Fitting an antibody Fv to a Rieske domain-containing protein

The surface this antibody Fv covers on its target, a Rieske domain-containing protein, is made mostly of loops. It offers a leucine, stretches of small residues with accessible backbone, and side chains of both charges.

Target sequence: MQYEQAQSMSVVYNLGLATRVPLGEGRTFTVGERTVAVFRTRSGALLATQAECPHQRGPLADGLLGGNVLVCPLHGYKFDIKTGLAVGHACGSLKTYTVELSDREEILLRVEDS

Starting design: VH: DVQLQESGPSLVKPSQTLSLTCSVTGDPDSVEYWSWIRKFPGNRLEYMGYVNYEGDTAYNPSLKSRISITRDTSKNQYYLDLNSVTTEDTATYYCANYRGEYWGQGTLVTVSA VL: DIVLTQSPATLSVTPGNSVSLSCRASQSVSENLHWYQQKSHESPRLLIKYASDRLSGIPSRFRGRGRGTRFRLSINSVETEDFGMYFCQQDWDFPFTFGGGTKLEIK

Backbone model:
Amino acid sequence: MQYEQAQSMSVVYNLGLATRVPLGEGRTFTVGERTVAVFRTRSGALLATQAECPHQRGPLADGLLGGNVLVCPLHGYKFDIKTGLAVGHACGSLKTYTVELSDREEILLRVEDS
Amino acid sequence: DVQLQESGPSLVKPSQTLSLTCSVTGDPDSVEYWSWIRKFPGNRLEYMGYVNYEGDTAYNPSLKSRISITRDTSKNQYYLDLNSVTTEDTATYYCANYRGEYWGQGTLVTVSA
Amino acid sequence: DIVLTQSPATLSVTPGNSVSLSCRASQSVSENLHWYQQKSHESPRLLIKYASDRLSGIPSRFRGRGRGTRFRLSINSVETEDFGMYFCQQDWDFPFTFGGGTKLEIK
Repeated sequence: MQYEQAQSMSVVYNLGLATRVPLGEGRTFTVGERTVAVFRTRSGALLATQAECPHQRGPLADGLLGGNVLVCPLHGYKFDIKTGLAVGHACGSLKTYTVELSDREEILLRVEDS
Repeated sequence: DVQLQESGPSLVKPSQTLSLTCSVTGDPDSVEYWSWIRKFPGNRLEYMGYVNYEGDTAYNPSLKSRISITRDTSKNQYYLDLNSVTTEDTATYYCANYRGEYWGQGTLVTVSA
Repeated sequence: DIVLTQSPATLSVTPGNSVSLSCRASQSVSENLHWYQQKSHESPRLLIKYASDRLSGIPSRFRGRGRGTRFRLSINSVETEDFGMYFCQQDWDFPFTFGGGTKLEIK
């Protein structure tokens, strides 16, 4: 289900109930032609990044999220999930996405669409 | 609104250390990363490195141990030190946030005997 | 390092016509490719992030597309204020790198 935004050149996708992403975990979603990893913090906040780590395409949804730091499961590369930049490593950056909860506890993901 | 300004010497002699300051005003995000980028004569841009809000750094390997990026968060200032400069380090130096949304005006640094 | 090759080096266009600028990466950068404009005596200005995401305030005549190794920046109906240098930049792998630029000039 797609939630249209007025004239802003962005599209909001409704990914369903937040319970699809357990607290403290991540899950991968297909969003249009993209694959996105959505995480839910232990406090219930939503965060979203590209699905694959820049280093050898590790599956970020399977990674560990502590505070703002996402740890890729493949080689342990760490990223600041709010900025996408690597922490303590010289590595590429992650694309991040705006994500929030609806009044019905649904995952609303914003994707810029030209 | 966030604004950046580079300051420092415009002329540095070979073998000296080039030191520049980036001053940030406005209300920047507290988790921002700050970068140094330089533009050589002939329009070639080089990403030099960044520092984050915790003091972690990443440096372009082409600069190896010559580069240091540091910060003073109480002043919202970010510093570039480039050791042992040569004439090949002549460039316009910019500070910017990591996403490239805010840039300073740039400062031309000439390395000449 | 990932090399970004921009073509053409110079593109001459009459205002009102449309153009497409090319950026090719030496290896895949996924969507981690950004476009900057730099006019004479100005700092770089970010236009497009992540291949296709236009920044707030950037006119809709600027459109980016691409993924992997081939990217394009289109400018529909070029306006006189659009002349200047255009750079692509990748942040998929460190060090982050820029293309050599395309100069957009009046024909």

All structures and binding effects described here come from computation, with none measured in the laboratory. Numbering runs sequentially along each chain rather than following an antibody scheme. Binder residues are marked VH or VL, and unmarked residues belong to the target.

Round 1. How does the starting design respond to VH Y33F with VL D53N/F96G?

Result. It becomes a poorer predicted binder and is kept unchanged as the running best. Originally, VH Tyr33 rests against Asp80, Thr83 and Leu85, VL Asp53 forms a salt bridge with Lys95, and VL Phe96 contacts Leu85 and Gly92. The mutations remove a hydroxyl, a charge and a ring together. The variant has no reliable placement on the target, and no single loss can be blamed.

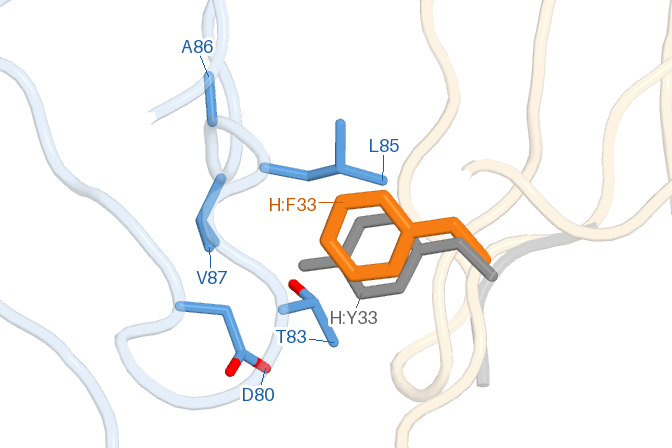
VH Y33F overlaid on the earlier pose near target Asp80, Thr83 and Leu85, with the old side chain gray, the new one orange and target residues blue. In every panel, a dashed line is a polar contact in that particular model; the text goes by what most predictions agree on, which may be fewer bonds.

Round 2. What does VH Y50V do?

Result. Valine gives a poorer predicted binder and is dropped. VH Tyr50 lies against Leu85 and hydrogen bonds to the Ala86 backbone. The variant's binding mode is uncertain, but a short side chain without a hydroxyl probably cannot fill both roles.

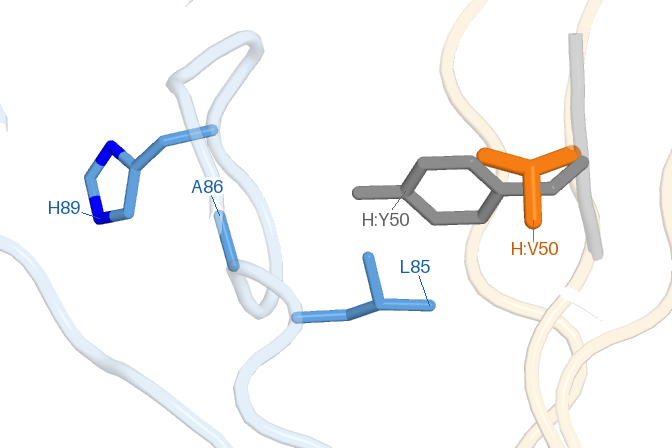
VH Y50V overlaid on the earlier pose, beside target Leu85, Ala86 and His89.

Round 3. What happens with VH D56F and VL S28D?

Result. The pair makes a better predicted binder, which becomes the running best. VH Asp56 only grazes Val87 and Gly88, whereas phenylalanine settles against Gly88 and His89. VL Ser28 has no lasting contact, whereas aspartate forms a salt bridge with Arg57. A flat ring suits the open surface at a glycine, and a carboxylate complements arginine, so either mutation or both could account for the gain.

Other contacts shift too. VL Trp92 gains a backbone hydrogen bond with Gly92, and VH Tyr98 trades packing against Thr83 for Ser93. VH Tyr33 leaves Asp80, and VH Tyr50 loses its bond to Ala86.

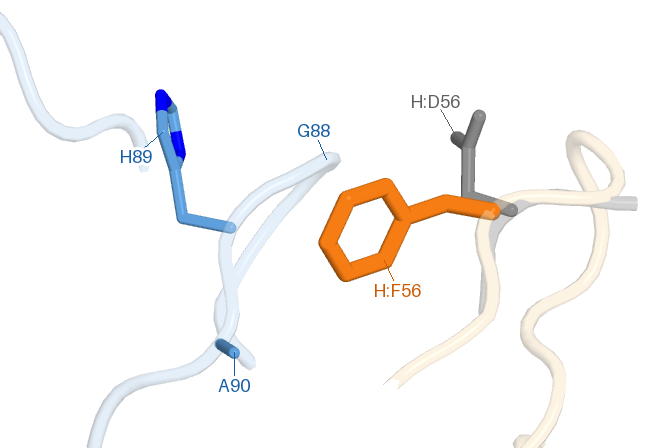
VH D56F near target Gly88, His89 and Ala90, with the old binder overlaid on the new pose.

Round 4. What is the effect of VL D53K?

Result. The variant is a far poorer predicted binder, so the running best stands. VL Asp53, in CDR-L2, pairs with Lys95 and touches Glu112. No dependable pose emerges for the variant, but reversing the charge plausibly turns attraction to Lys95 into repulsion.

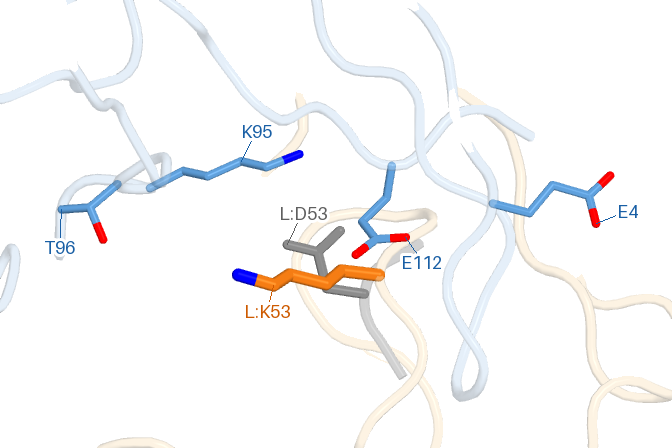
VL D53K with target Glu4, Lys95, Thr96 and Glu112.

Round 5. How does VH Y33F fare alongside VL F94R/F96V?

Result. This combination is rejected as a much poorer predicted binder. In the running best, VH Tyr33 contacts Leu85 and Ala86 and hydrogen bonds to the Ala86 backbone, while VL Phe94 covers Ala90 and VL Phe96 meets Cys91. Losing the hydroxyl or putting a charge on a nonpolar patch could be costly. The new contacts are uncertain, however, and the effects cannot be separated.

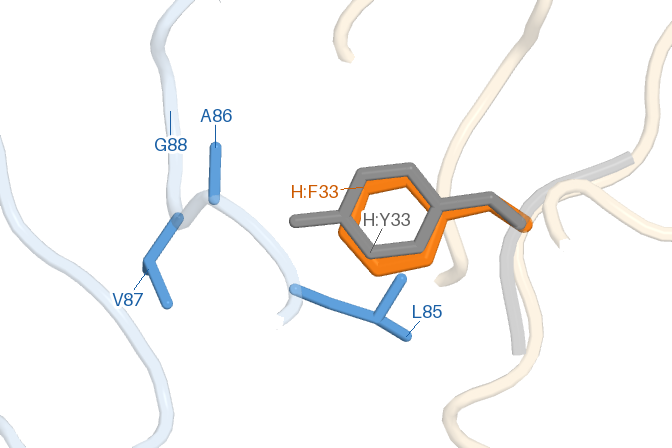
VH Y33F superimposed on the earlier pose, with target Leu85 through Gly88.

Round 6. What about VH Y33W with VL D91N?

Result. A far poorer predicted binder emerges, and neither mutation is kept. Tryptophan is bulkier than VH Tyr33 and lacks its hydroxyl for bonding to Ala86. VL Asp91 hydrogen bonds to Ser93, and a neutral amide may accept that bond less well. Either explanation is tentative, since the variant cannot be placed with confidence.

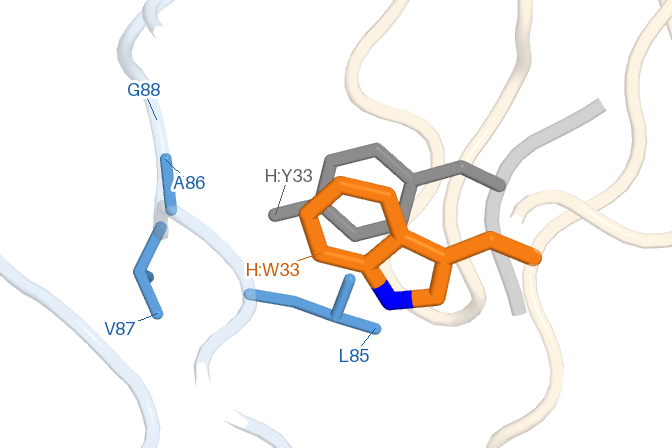
VH Y33W beside target Leu85, Ala86, Val87 and Gly88.

Round 7. What follows from VH S30A/R99Q with VL D53E?

Result. This is a far better predicted binder, and all three mutations enter the running best. VH position 30 has no stable contact before or after. VH Arg99 leans on Leu85, while glutamine only brushes Thr83 and Leu85. VL Glu53 keeps the Lys95 salt bridge and the Glu112 contact, and now also packs against Lys95.

The longer acid may fit the lysine better, although this round does not isolate it. Elsewhere, VL Arg63 reaches Ser114, and VH Glu32 comes near Asp80, a potentially unfavorable meeting of like charges.

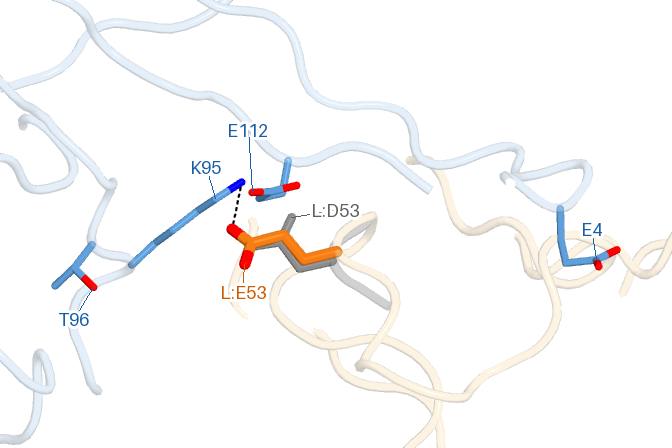
VL D53E with target Glu4, Lys95, Thr96 and Glu112.

Round 8. How does VH E54D compare with the running best?

Result. It is a far poorer predicted binder and is discarded. VH Glu54 only skims Val87, and the shorter aspartate makes no persistent contact. So small a change in contacts does not explain so large an effect.

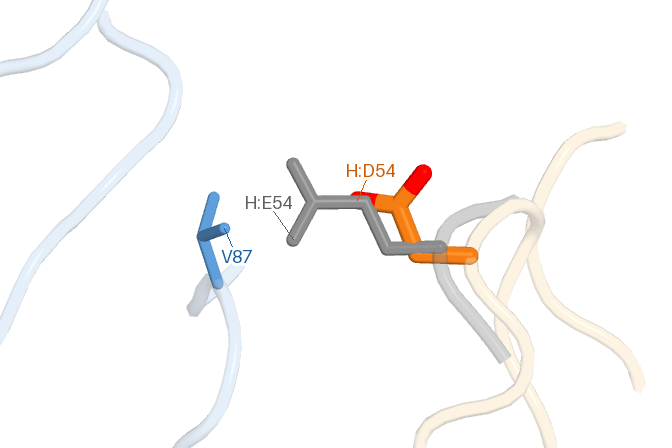
VH E54D near target Val87.

Round 9. What does VH F56Y change?

Result. Tyrosine yields a much poorer predicted binder, so phenylalanine stays. Both rings lie against Gly88, His89 and Ala90, and tyrosine adds a hydrogen bond to the Ala90 backbone. The contacts alone do not account for the decline. One possibility is that stripping water from the hydroxyl costs more than the new bond returns.

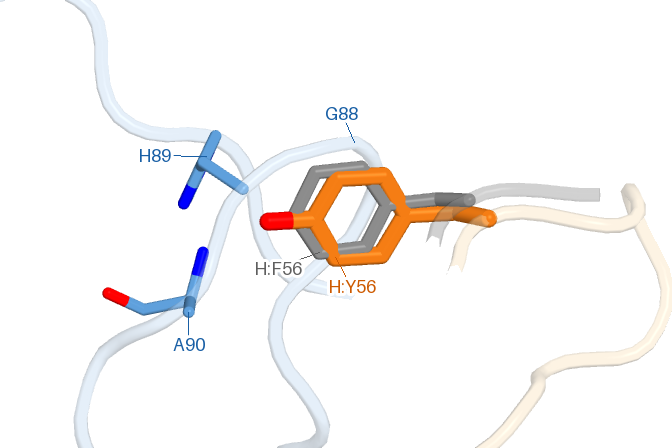
VH F56Y beside target Gly88, His89 and Ala90.

Round 10. What happens with VL R54G?

Result. The variant is about an equally good predicted binder, and the running best keeps its arginine. VL Arg54 hydrogen bonds to the Gln7 backbone and rests on Ser114, whereas glycine retains only a faint touch on Ser114. VL Arg67 gains a bond to the Glu33 backbone. That may compensate, or the lost contacts may simply matter little.

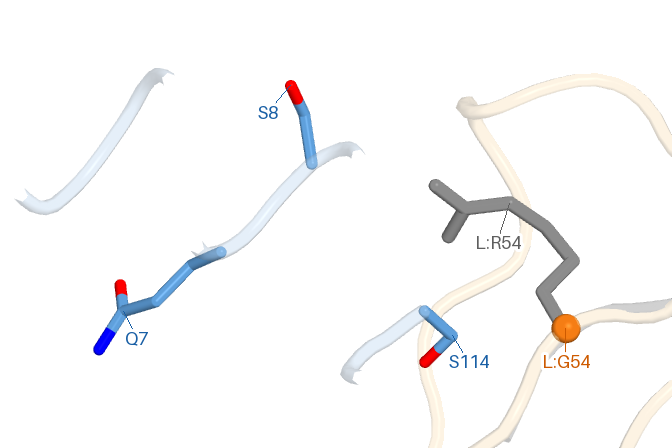
VL R54G with target Gln7, Ser8 and Ser114.

Round 11. How does the design respond to VL F96L?

Result. Leucine makes it a better predicted binder and is carried forward. VL Phe96 contacts Cys91 and Gly92, yet leucine has no consistent target contact. Meanwhile, VL Phe94 picks up Cys91 and VL Asp28 packs against Arg57, while VH Phe56 loses Ala90 and VH Tyr98 loses Ser93. A smaller hydrophobic residue may let its neighbors settle more favorably, which would make the benefit indirect.

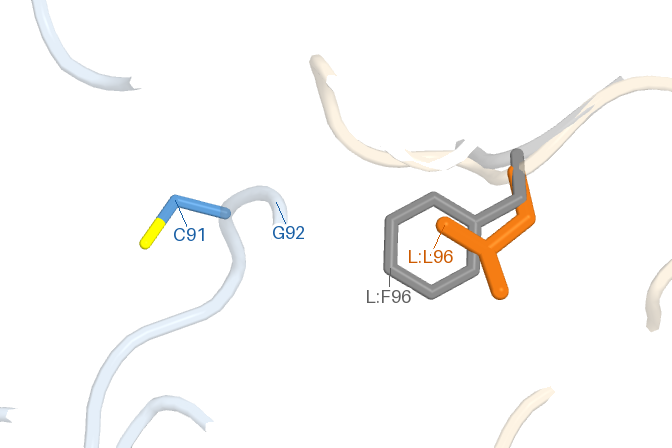
VL F96L near target Cys91 and Gly92.

Round 12. What comes of VH Y53L with VL E31F/N32S?

Result. Together they give a far poorer predicted binder, and none is retained. VH Tyr53 has only a marginal contact with Val87, which leucine loses. VL Glu31 forms salt bridges with Arg34 and Lys95, whereas phenylalanine merely lies against Arg34. VL Asn32 bonds to the Ser93 backbone, whereas serine just grazes Gln50.

The hydrogen bond from VL Ser52 to Asp113 and the packing of VL Glu53 against Lys95 also disappear, as does a like-charge approach between VL Arg67 and Arg34. The lost polar contacts are a likely cause, though each mutation's share is unknown.

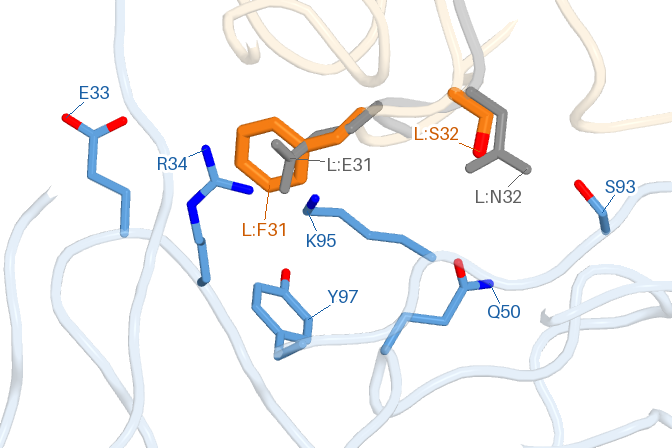
VL E31F/N32S among target residues including Arg34, Gln50, Ser93 and Lys95.

Round 13. What is the effect of VH Y98E?

Result. The design becomes a much poorer predicted binder, so tyrosine remains. VH Tyr98, in CDR-H3, sits against Leu85. The variant's pose is unresolved, but a charged carboxylate is probably ill suited to covering that hydrophobic side chain.

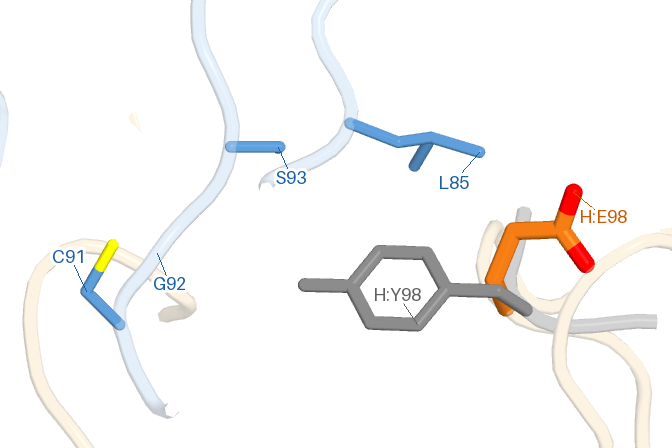
VH Y98E with target Leu85, Cys91, Gly92 and Ser93.

Round 14. How do VH Y33S/Y98I and VL D91E fare together?

Result. They produce a far poorer predicted binder and are set aside. Both VH tyrosines press against Leu85, which serine and isoleucine scarcely reach, and the bond from VH Tyr33 to Ala86 is gone. VL Glu91 still hydrogen bonds to Ser93 but lacks the backbone-to-backbone bond that aspartate makes there.

Nearby, VL Tyr50 loses its Ser93 bond and Leu94 packing, and VL Glu53 stops packing against Lys95. Uncovering Leu85 and loosening the network around Ser93 could both contribute.

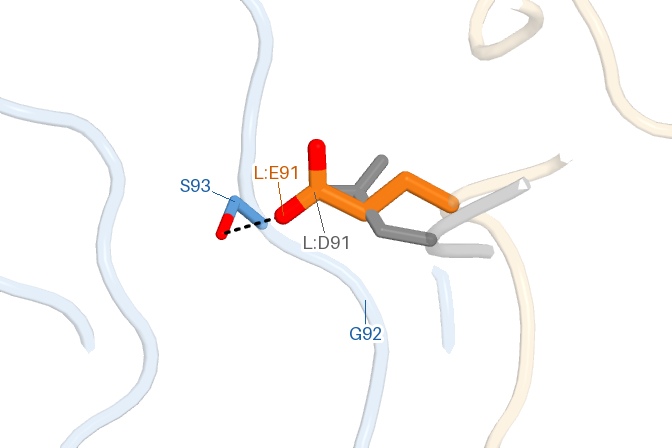
VL D91E beside target Gly92 and Ser93.

Round 15. What does VL Y50L do?

Result. With leucine the Fv is a far poorer predicted binder, and the running best is unchanged. VL Tyr50 hydrogen bonds to Ser93 and the Leu94 backbone while lying against Leu94 and Lys95. The variant has no trustworthy pose, but leucine presumably cannot replace a side chain that offers both a broad ring and a polar tip.

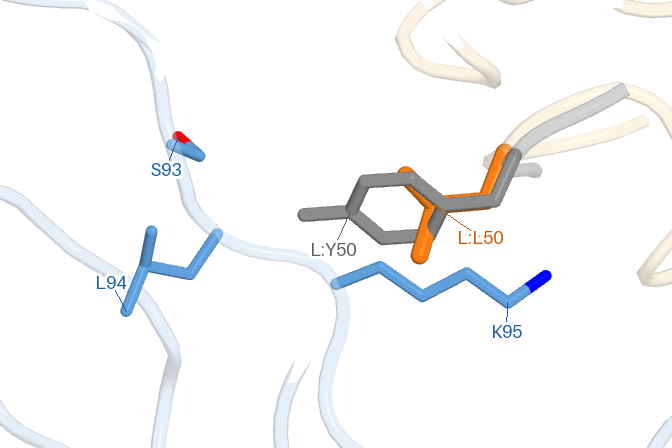
VL Y50L with target Ser93, Leu94 and Lys95.

The best design overall comes from round 11 and carries VH S30A/D56F/R99Q with VL S28D/D53E/F96L. It is a far better predicted binder than the starting design, and its interface is modelled with confidence.

Final design: VH: DVQLQESGPSLVKPSQTLSLTCSVTGDPDAVEYWSWIRKFPGNRLEYMGYVNYEGFTAYNPSLKSRISITRDTSKNQYYLDLNSVTTEDTATYYCANYQGEYWGQGTLVTVSA VL: DIVLTQSPATLSVTPGNSVSLSCRASQDVSENLHWYQQKSHESPRLLIKYASERLSGIPSRFRGRGRGTRFRLSINSVETEDFGMYFCQQDWDFPLTFGGGTKLEIK

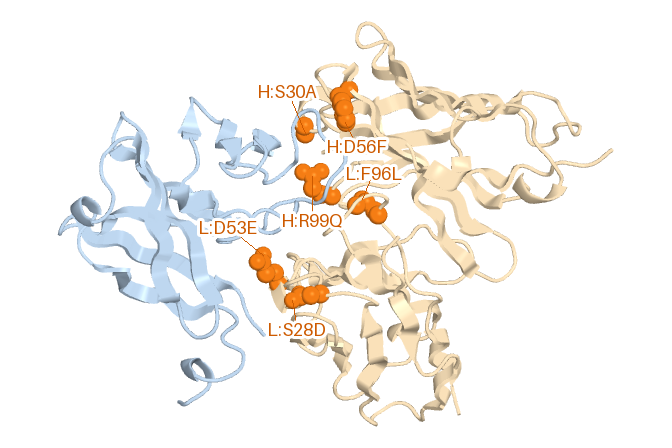
The whole final complex, with the target pale blue, the binder pale orange and side chains that differ from the start shown as orange spheres.

What does this target want from a binder? The predictions favor acids facing its basic residues: VL Asp28 at Arg57, VL Glu31 at Arg34 and Lys95, and VL Glu53 along Lys95. They favor tyrosines at VH 33 and 98 to cover Leu85, and at VH 50, which bonds to the His89 backbone in the final design. Around Ser93 they favor the hydrogen bonding of VL Asn32, VL Tyr50 and VL Asp91. Phenylalanines at VH 56 and VL 94 cover the stretch from Gly88 to Cys91, while leucine is preferred to phenylalanine at VL 96. Several of these preferences rest on combined mutations and are correspondingly less certain.

The predictions argue against a positive charge at VL 53, an acid at VH 98, and a smaller aliphatic residue in place of Tyr50 on either VH or VL. They also disfavor tyrosine at VH 56 and aspartate at VH 54, however conservative those changes look.